# Fitting a nanobody to the helices of YgiN

A binder for this site on the quinol monooxygenase YgiN, from Flavobacteriaceae, faces a mixed chemical problem. The target's helices present greasy side chains (I17, M69, L71, I72, L76) among charged ones (E13, E20, K24, D65, K75). Covering the first kind sheds water favorably, while burying the second is costly without a polar partner.

Target sequence: MALVEVRSNKRSEFLNIMQEVALKTKEDHYCEKFEIYQDVENENIFSFFGSWKNPNGFRMHLKSDQFTMVLIALKLLKKNPEIRYFKNQMTMGIHGLKELRNILQAH

Starting nanobody: QVQLQESGGGLVQPGGSLRLSCAASGTVTLSPIMGWYRQAPGKERELVASIYISGTAYYAESVEGRFTISRDNVKNTLYLQMNSLKPEDTAMYYCRDFPRGSWGQGTQVTVSS

Folding the sequences together gives this model.
Amino acid sequence: MALVEVRSNKRSEFLNIMQEVALKTKEDHYCEKFEIYQDVENENIFSFFGSWKNPNGFRMHLKSDQFTMVLIALKLLKKNPEIRYFKNQMTMGIHGLKELRNILQAH
Amino acid sequence: QVQLQESGGGLVQPGGSLRLSCAASGTVTLSPIMGWYRQAPGKERELVASIYISGTAYYAESVEGRFTISRDNVKNTLYLQMNSLKPEDTAMYYCRDFPRGSWGQGTQVTVSS
Repeated sequence: MALVEVRSNKRSEFLNIMQEVALKTKEDHYCEKFEIYQDVENENIFSFFGSWKNPNGFRMHLKSDQFTMVLIALKLLKKNPEIRYFKNQMTMGIHGLKELRNILQAH
Repeated sequence: QVQLQESGGGLVQPGGSLRLSCAASGTVTLSPIMGWYRQAPGKERELVASIYISGTAYYAESVEGRFTISRDNVKNTLYLQMNSLKPEDTAMYYCRDFPRGSWGQGTQVTVSS
């Protein structure tokens, strides 16, 4: 997951580059998901979520053409990106969250 | 596939300059994202610089301040201006079209006294 803030006059250019990144990423057999979100309160803030089948798939992504294209896009940022790497994460739906809330309220 | 042709390599002394060029074959235009790689003997190819159609560029730390990537969108040509050349810049230099994944044939740069 990466959180970025783009310089206000560079948002269009950033998105155009990231569109090329997304097209190339669709060719990556190890990439399960690559999603781009815009912050609803600040149009210059974006979040990127990617998932790969295994750690080797992610390491290959870091050497890939699509990641090389990302390096150009990073030049358009207002500040250094925040990047987080997650492994073996838990997934729960709304039902799991409601059950956790019920447990916490019982105490 | 797009065929890319590099030119402008040669033998220069340390501190010298060279300008590399890359053109696409036929009627094909260069993609919005282009770059230069190099490969020294016994080493893997490494990114030197890349450029978006707007002129926004990224440089490897080892060449930043000495090399300038540029493109002429009218002539459909990619350039690499190499200044203050060092012996460690000796390599085969390759043009790459990132969206298409295409490589050129390479042009040799040799920096030697």

Numbering runs sequentially along each chain, not by an antibody scheme. All structures and effects on binding here are a prediction model's presumably reasonable guesses, not measurements.

At the start, the binder's CDR1 lays I33 on the target's E20 and M69, and framework L47 rests on T68. In CDR2, S50, Y52, T56 and Y58 cover the nonpolar patch, while S54 and T56 hydrogen-bond to the target's E13. In CDR3, R96 forms a salt bridge with the target's D65, beside the binder's F98.

Mutations are always in the binder. Each design is built on and compared with the reference, the best design so far.

## 1. What does F98L do?

It is predicted to stabilize the complex and becomes the reference. Leucine keeps phenylalanine's contacts with the target's D65, T68 and M69 and adds a backbone hydrogen bond to K24, while the binder's P99 now reaches M69. The smaller side chain may let CDR3 settle closer.

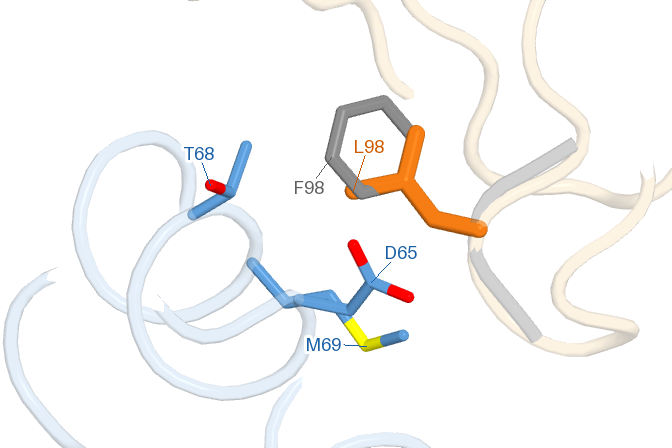
F98L beside the target's D65, T68 and M69, with the old side chain gray, the new one orange and target residues blue. These views use one predicted model apiece and draw its polar contacts as dashes; some don't hold up in repeat predictions, and the text doesn't count them.

## 2. How does S50A/S54G/L98V fare?

Predicted affinity is essentially unchanged, so the reference stays. Alanine still touches the target's I72, but glycine gives up the hydrogen bond to E13, and valine keeps leucine's packing without the bond to K24. A new hydrogen bond from the binder's Y37 to the target's T68 may compensate.

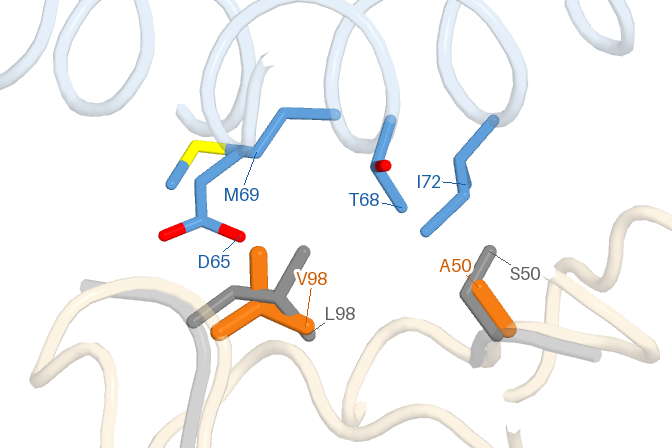
L98V and S50A with the target's D65, T68, M69 and I72.

## 3. What comes of S50T/I51M?

The pair comes out ahead in the prediction and is carried forward. Threonine's extra methyl group plausibly helps, since position 50 now touches the target's T68 as well as I72. Position 51 only grazes I72 either way, and L98 loses its bond to K24. Neither mutation is tested alone, so the credit is shared.

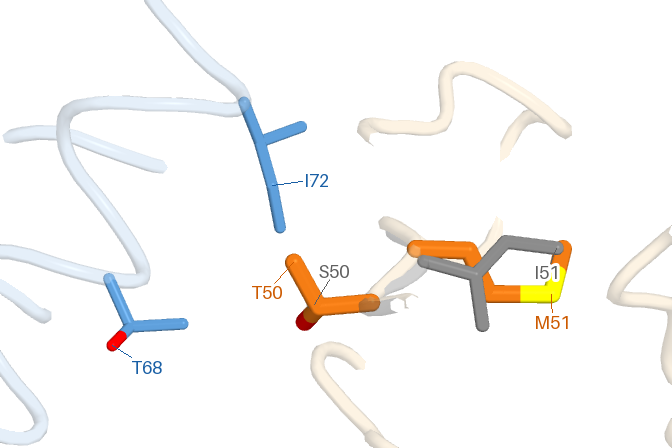
S50T and I51M near the target's T68 and I72.

## 4. Does T50P matter?

Predicted binding holds level, and the reference keeps threonine. Proline meets the same target residues, T68 and I72, suggesting that compact bulk counts here and the hydroxyl is dispensable.

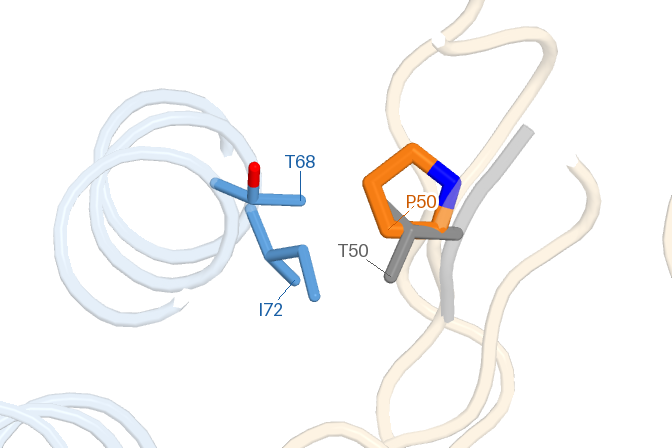
T50P against the target's T68 and I72.

## 5. What about T56I?

Predicted affinity falls. Isoleucine preserves the packing on the target's I72, K75 and L76 but cannot hydrogen-bond to E13. Threonine's hydroxyl, a partner for that carboxylate, is the likely difference.

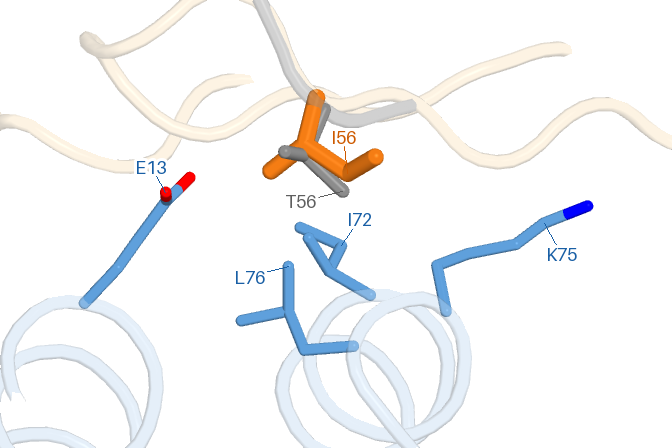
T56I among the target's E13, I72, K75 and L76.

## 6. Where does M51F/Y58F/L98I lead?

Predicted binding is much weaker. Position 51 remains peripheral, F58 keeps the target's L71 but loses K75, and I98 trades T68 for D65. Elsewhere the binder's Y52 gains I72, R96 packs less against D65, and P99 leaves M69. These modest shifts do not clearly explain so large a drop.

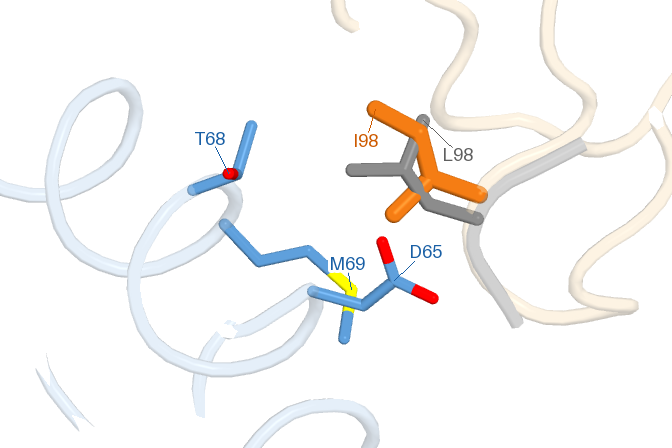
L98I beside the target's D65, T68 and M69.

## 7. What happens with Y52N/T56G/R96S?

The design falls far behind in the prediction, with no reliable binding arrangement. It removes the ring lying on the target's E13 and I17, a hydroxyl bonded to E13, and the positive charge paired with D65. Any of these losses could contribute.

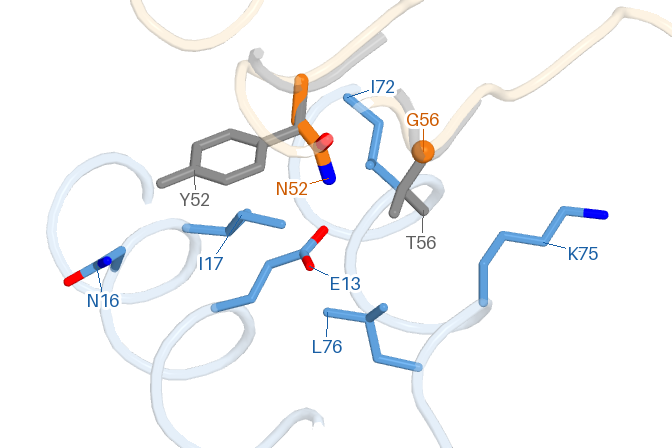
Y52N and T56G overlaid on the reference pose, near the target's E13, I17, I72 and L76.

## 8. How does Y52G/R96K compare?

It is predicted to destabilize the complex. Lysine keeps the salt bridge to the target's D65, though not arginine's packing there. Glycine leaves E13 and I17 without the ring, and the binder's S54 now touches E13 without a hydrogen bond. Retaining the charge appears insufficient to offset these losses.

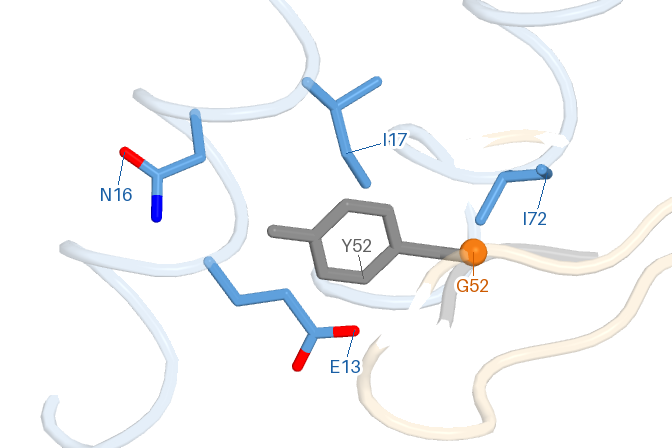
Y52G with the target's E13, N16, I17 and I72.

## 9. What is the effect of Y52R/S54G/L98I?

Predicted affinity drops sharply, and the model cannot place the binder with confidence. Arginine might in principle pair with the target's E13, but it replaces a ring on nonpolar I17, while glycine removes an E13 hydrogen bond. L98I also alters CDR3, so the cause is unresolved.

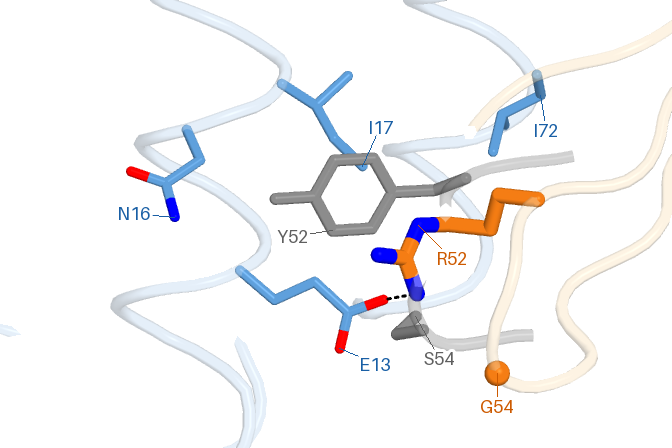
Y52R and S54G near the target's E13, N16, I17 and I72.

## 10. And Y52F/S54P/G101S?

The complex is predicted to be far less stable, despite new contacts. Phenylalanine adds the target's N16 and I72 to E13 and I17, and S101 in CDR3 hydrogen-bonds to K24. Proline, however, touches E13 without bonding to it. Losing two hydroxyls near that carboxylate, or constraining the loop, may outweigh the gains.

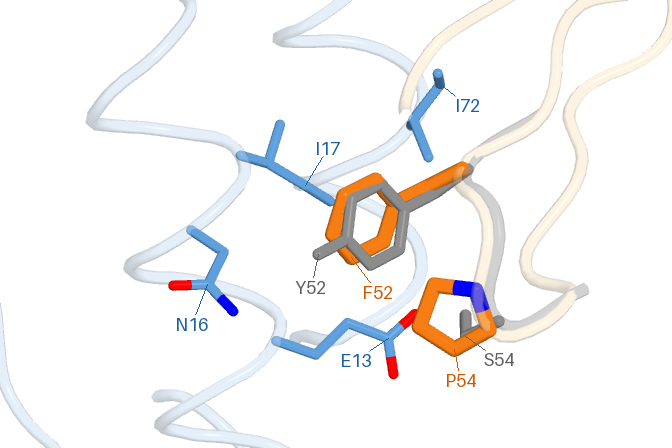
Y52F and S54P facing the target's E13, N16, I17 and I72.

## 11. What does P99I change?

The prediction is about even, and the reference stands. Isoleucine keeps the target's E20, loses M69 and makes a backbone hydrogen bond to K24. The binder's Y58 gains I72 while R96 packs less against D65, so the trades seem to cancel.

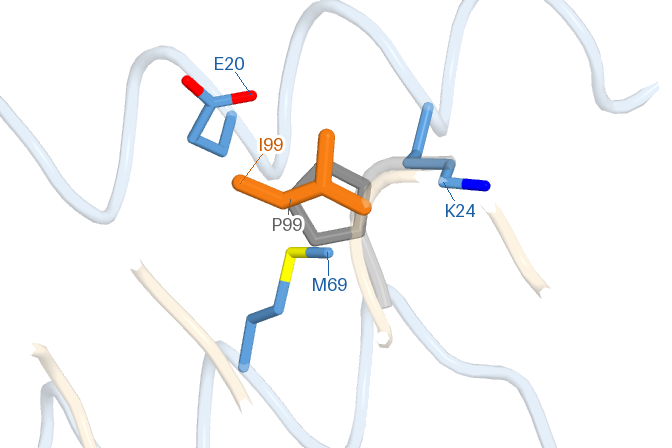
P99I with the target's E20, K24 and M69.

## 12. How does Y52N/P99T turn out?

Predicted binding is weaker. Asparagine hydrogen-bonds to the target's E13 and touches I17 and I72, but the binder's S54 loses its own E13 bond. In CDR3, threonine only skims E20 and M69, which proline had packed against, and L98 also leaves M69. Thinner nonpolar coverage is a plausible cause.

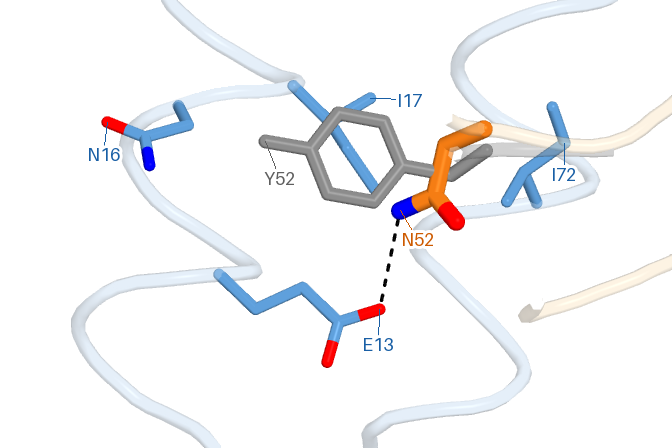
Y52N beside the target's E13, N16, I17 and I72.

## 13. What follows from I33G/Y52K/Y58I?

Predicted affinity falls steeply, with no dependable pose. Glycine strips away the side chain on the target's E20 and M69, and the rings over I17 and L71 are both replaced. Too much packing probably disappears at once.

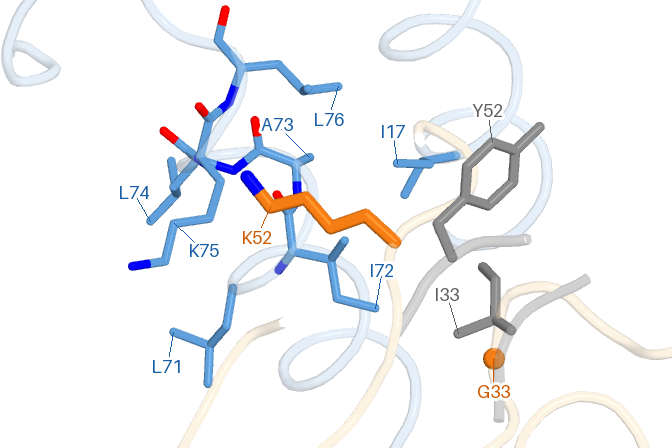
Y52K and I33G overlaid on the reference pose, with the target's I17 and L71 through L76.

## 14. What does I33F/T50P/P99I do?

Predicted affinity rises, and this becomes the reference. Phenylalanine keeps the target's E20 and M69 and extends to I17 and I72, bridging the nonpolar patch. P50 still meets T68 and I72, and I99 keeps E20, although both I99 and L98 lose M69 and R96 packs less against D65. T50P and P99I were each neutral alone, which points toward the new ring, but I33F is never isolated.

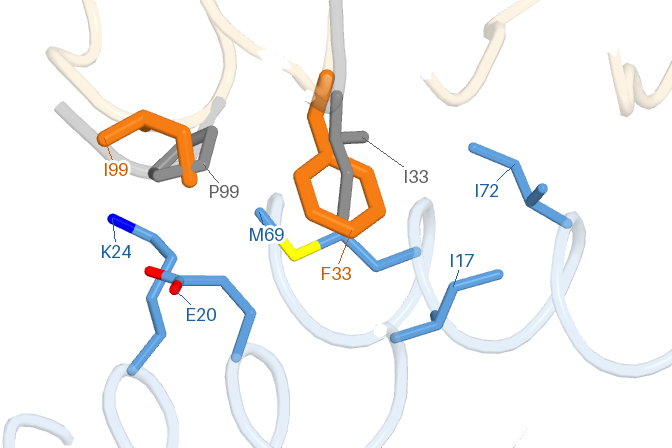
I33F and P99I with the target's I17, E20, K24, M69 and I72.

## 15. How does F33A/Y52K fare?

It is predicted to destabilize the complex severely, leaving no trustworthy pose. Both original rings lie on the target's I17 and I72. Alanine is probably too short to cover them, and lysine brings charge to a greasy surface.

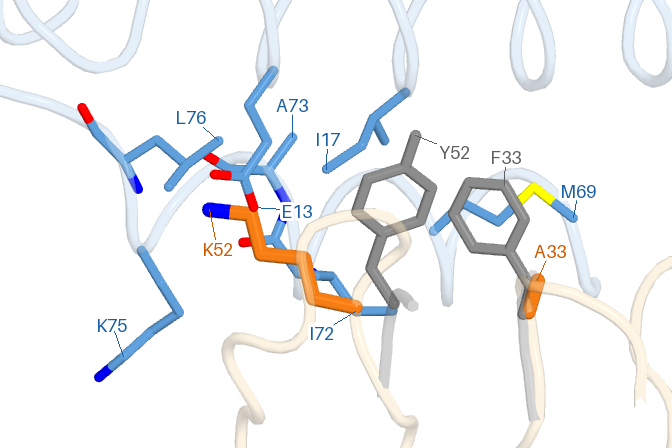
Y52K and F33A overlaid on the reference pose, near the target's E13, I17, M69 and I72.

## 16. What about Y58I/R96N/I99Y?

This design comes out far behind in the prediction, its placement uncertain. Asparagine cannot form the salt bridge to the target's D65, the ring on L71 is gone, and a bulkier residue arrives by E20. Their separate effects are unknown.

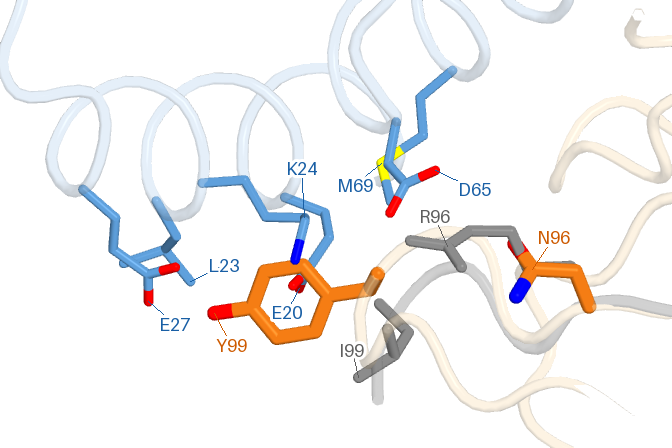
I99Y and R96N overlaid on the reference pose, near the target's E20, K24, D65 and M69.

## 17. What comes of P50R?

Predicted binding is far weaker, and no convincing pose emerges. Serine, alanine, threonine and proline have all been accommodated here, against the target's I72. A long, charged arginine probably finds neither room nor a partner.

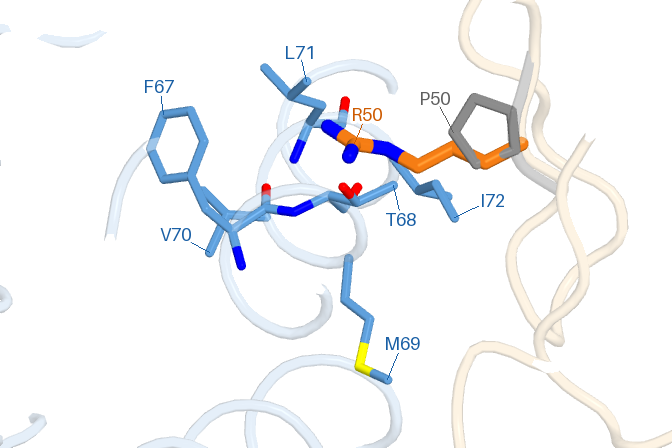
P50R overlaid on the reference pose, with the target's F67 through I72.

## What this target wants

Design 14 is the best overall, carrying I33F/T50P/P99I on top of F98L and S50T/I51M, so position 50 ends as proline. Its modelled interface is confident, and its predicted binding is far stronger than the start's.

Final nanobody: QVQLQESGGGLVQPGGSLRLSCAASGTVTLSPFMGWYRQAPGKERELVAPMYISGTAYYAESVEGRFTISRDNVKNTLYLQMNSLKPEDTAMYYCRDLIRGSWGQGTQVTVSS

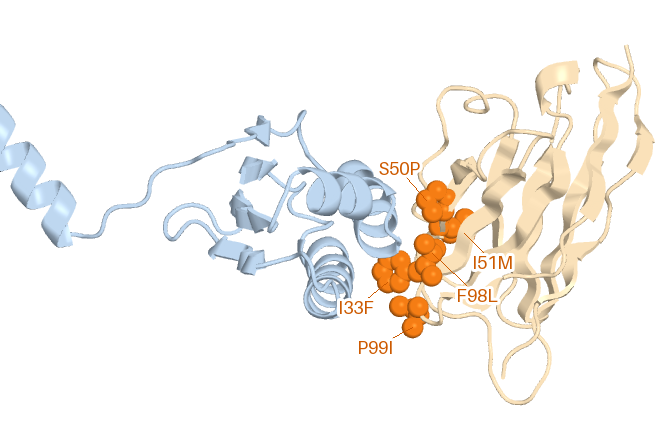
The final complex, target pale blue and binder pale orange, with side chains that differ from the start as orange spheres.

The predictions favor broad nonpolar cover over the target's I17, M69 and I72, supplied by the binder's F33 and Y52. Every design replacing Y52 falls behind, though always with other mutations. Position 50 suits a compact, uncharged residue against the target's T68 and I72. Leucine is preferred to phenylalanine at 98, proline and isoleucine both serve at 99, and L47 and Y58 complete the packing on the target's T68 and L71.

Around that patch, the predictions favor polar partners for the target's acids: a positive charge at 96 for D65, and hydroxyls for E13, most clearly T56, with S54 replaceable in one combination. They disfavor a long charged side chain at 50, a purely greasy one at 56, and combinations that shrink position 33, put charge at 52 or remove it from 96.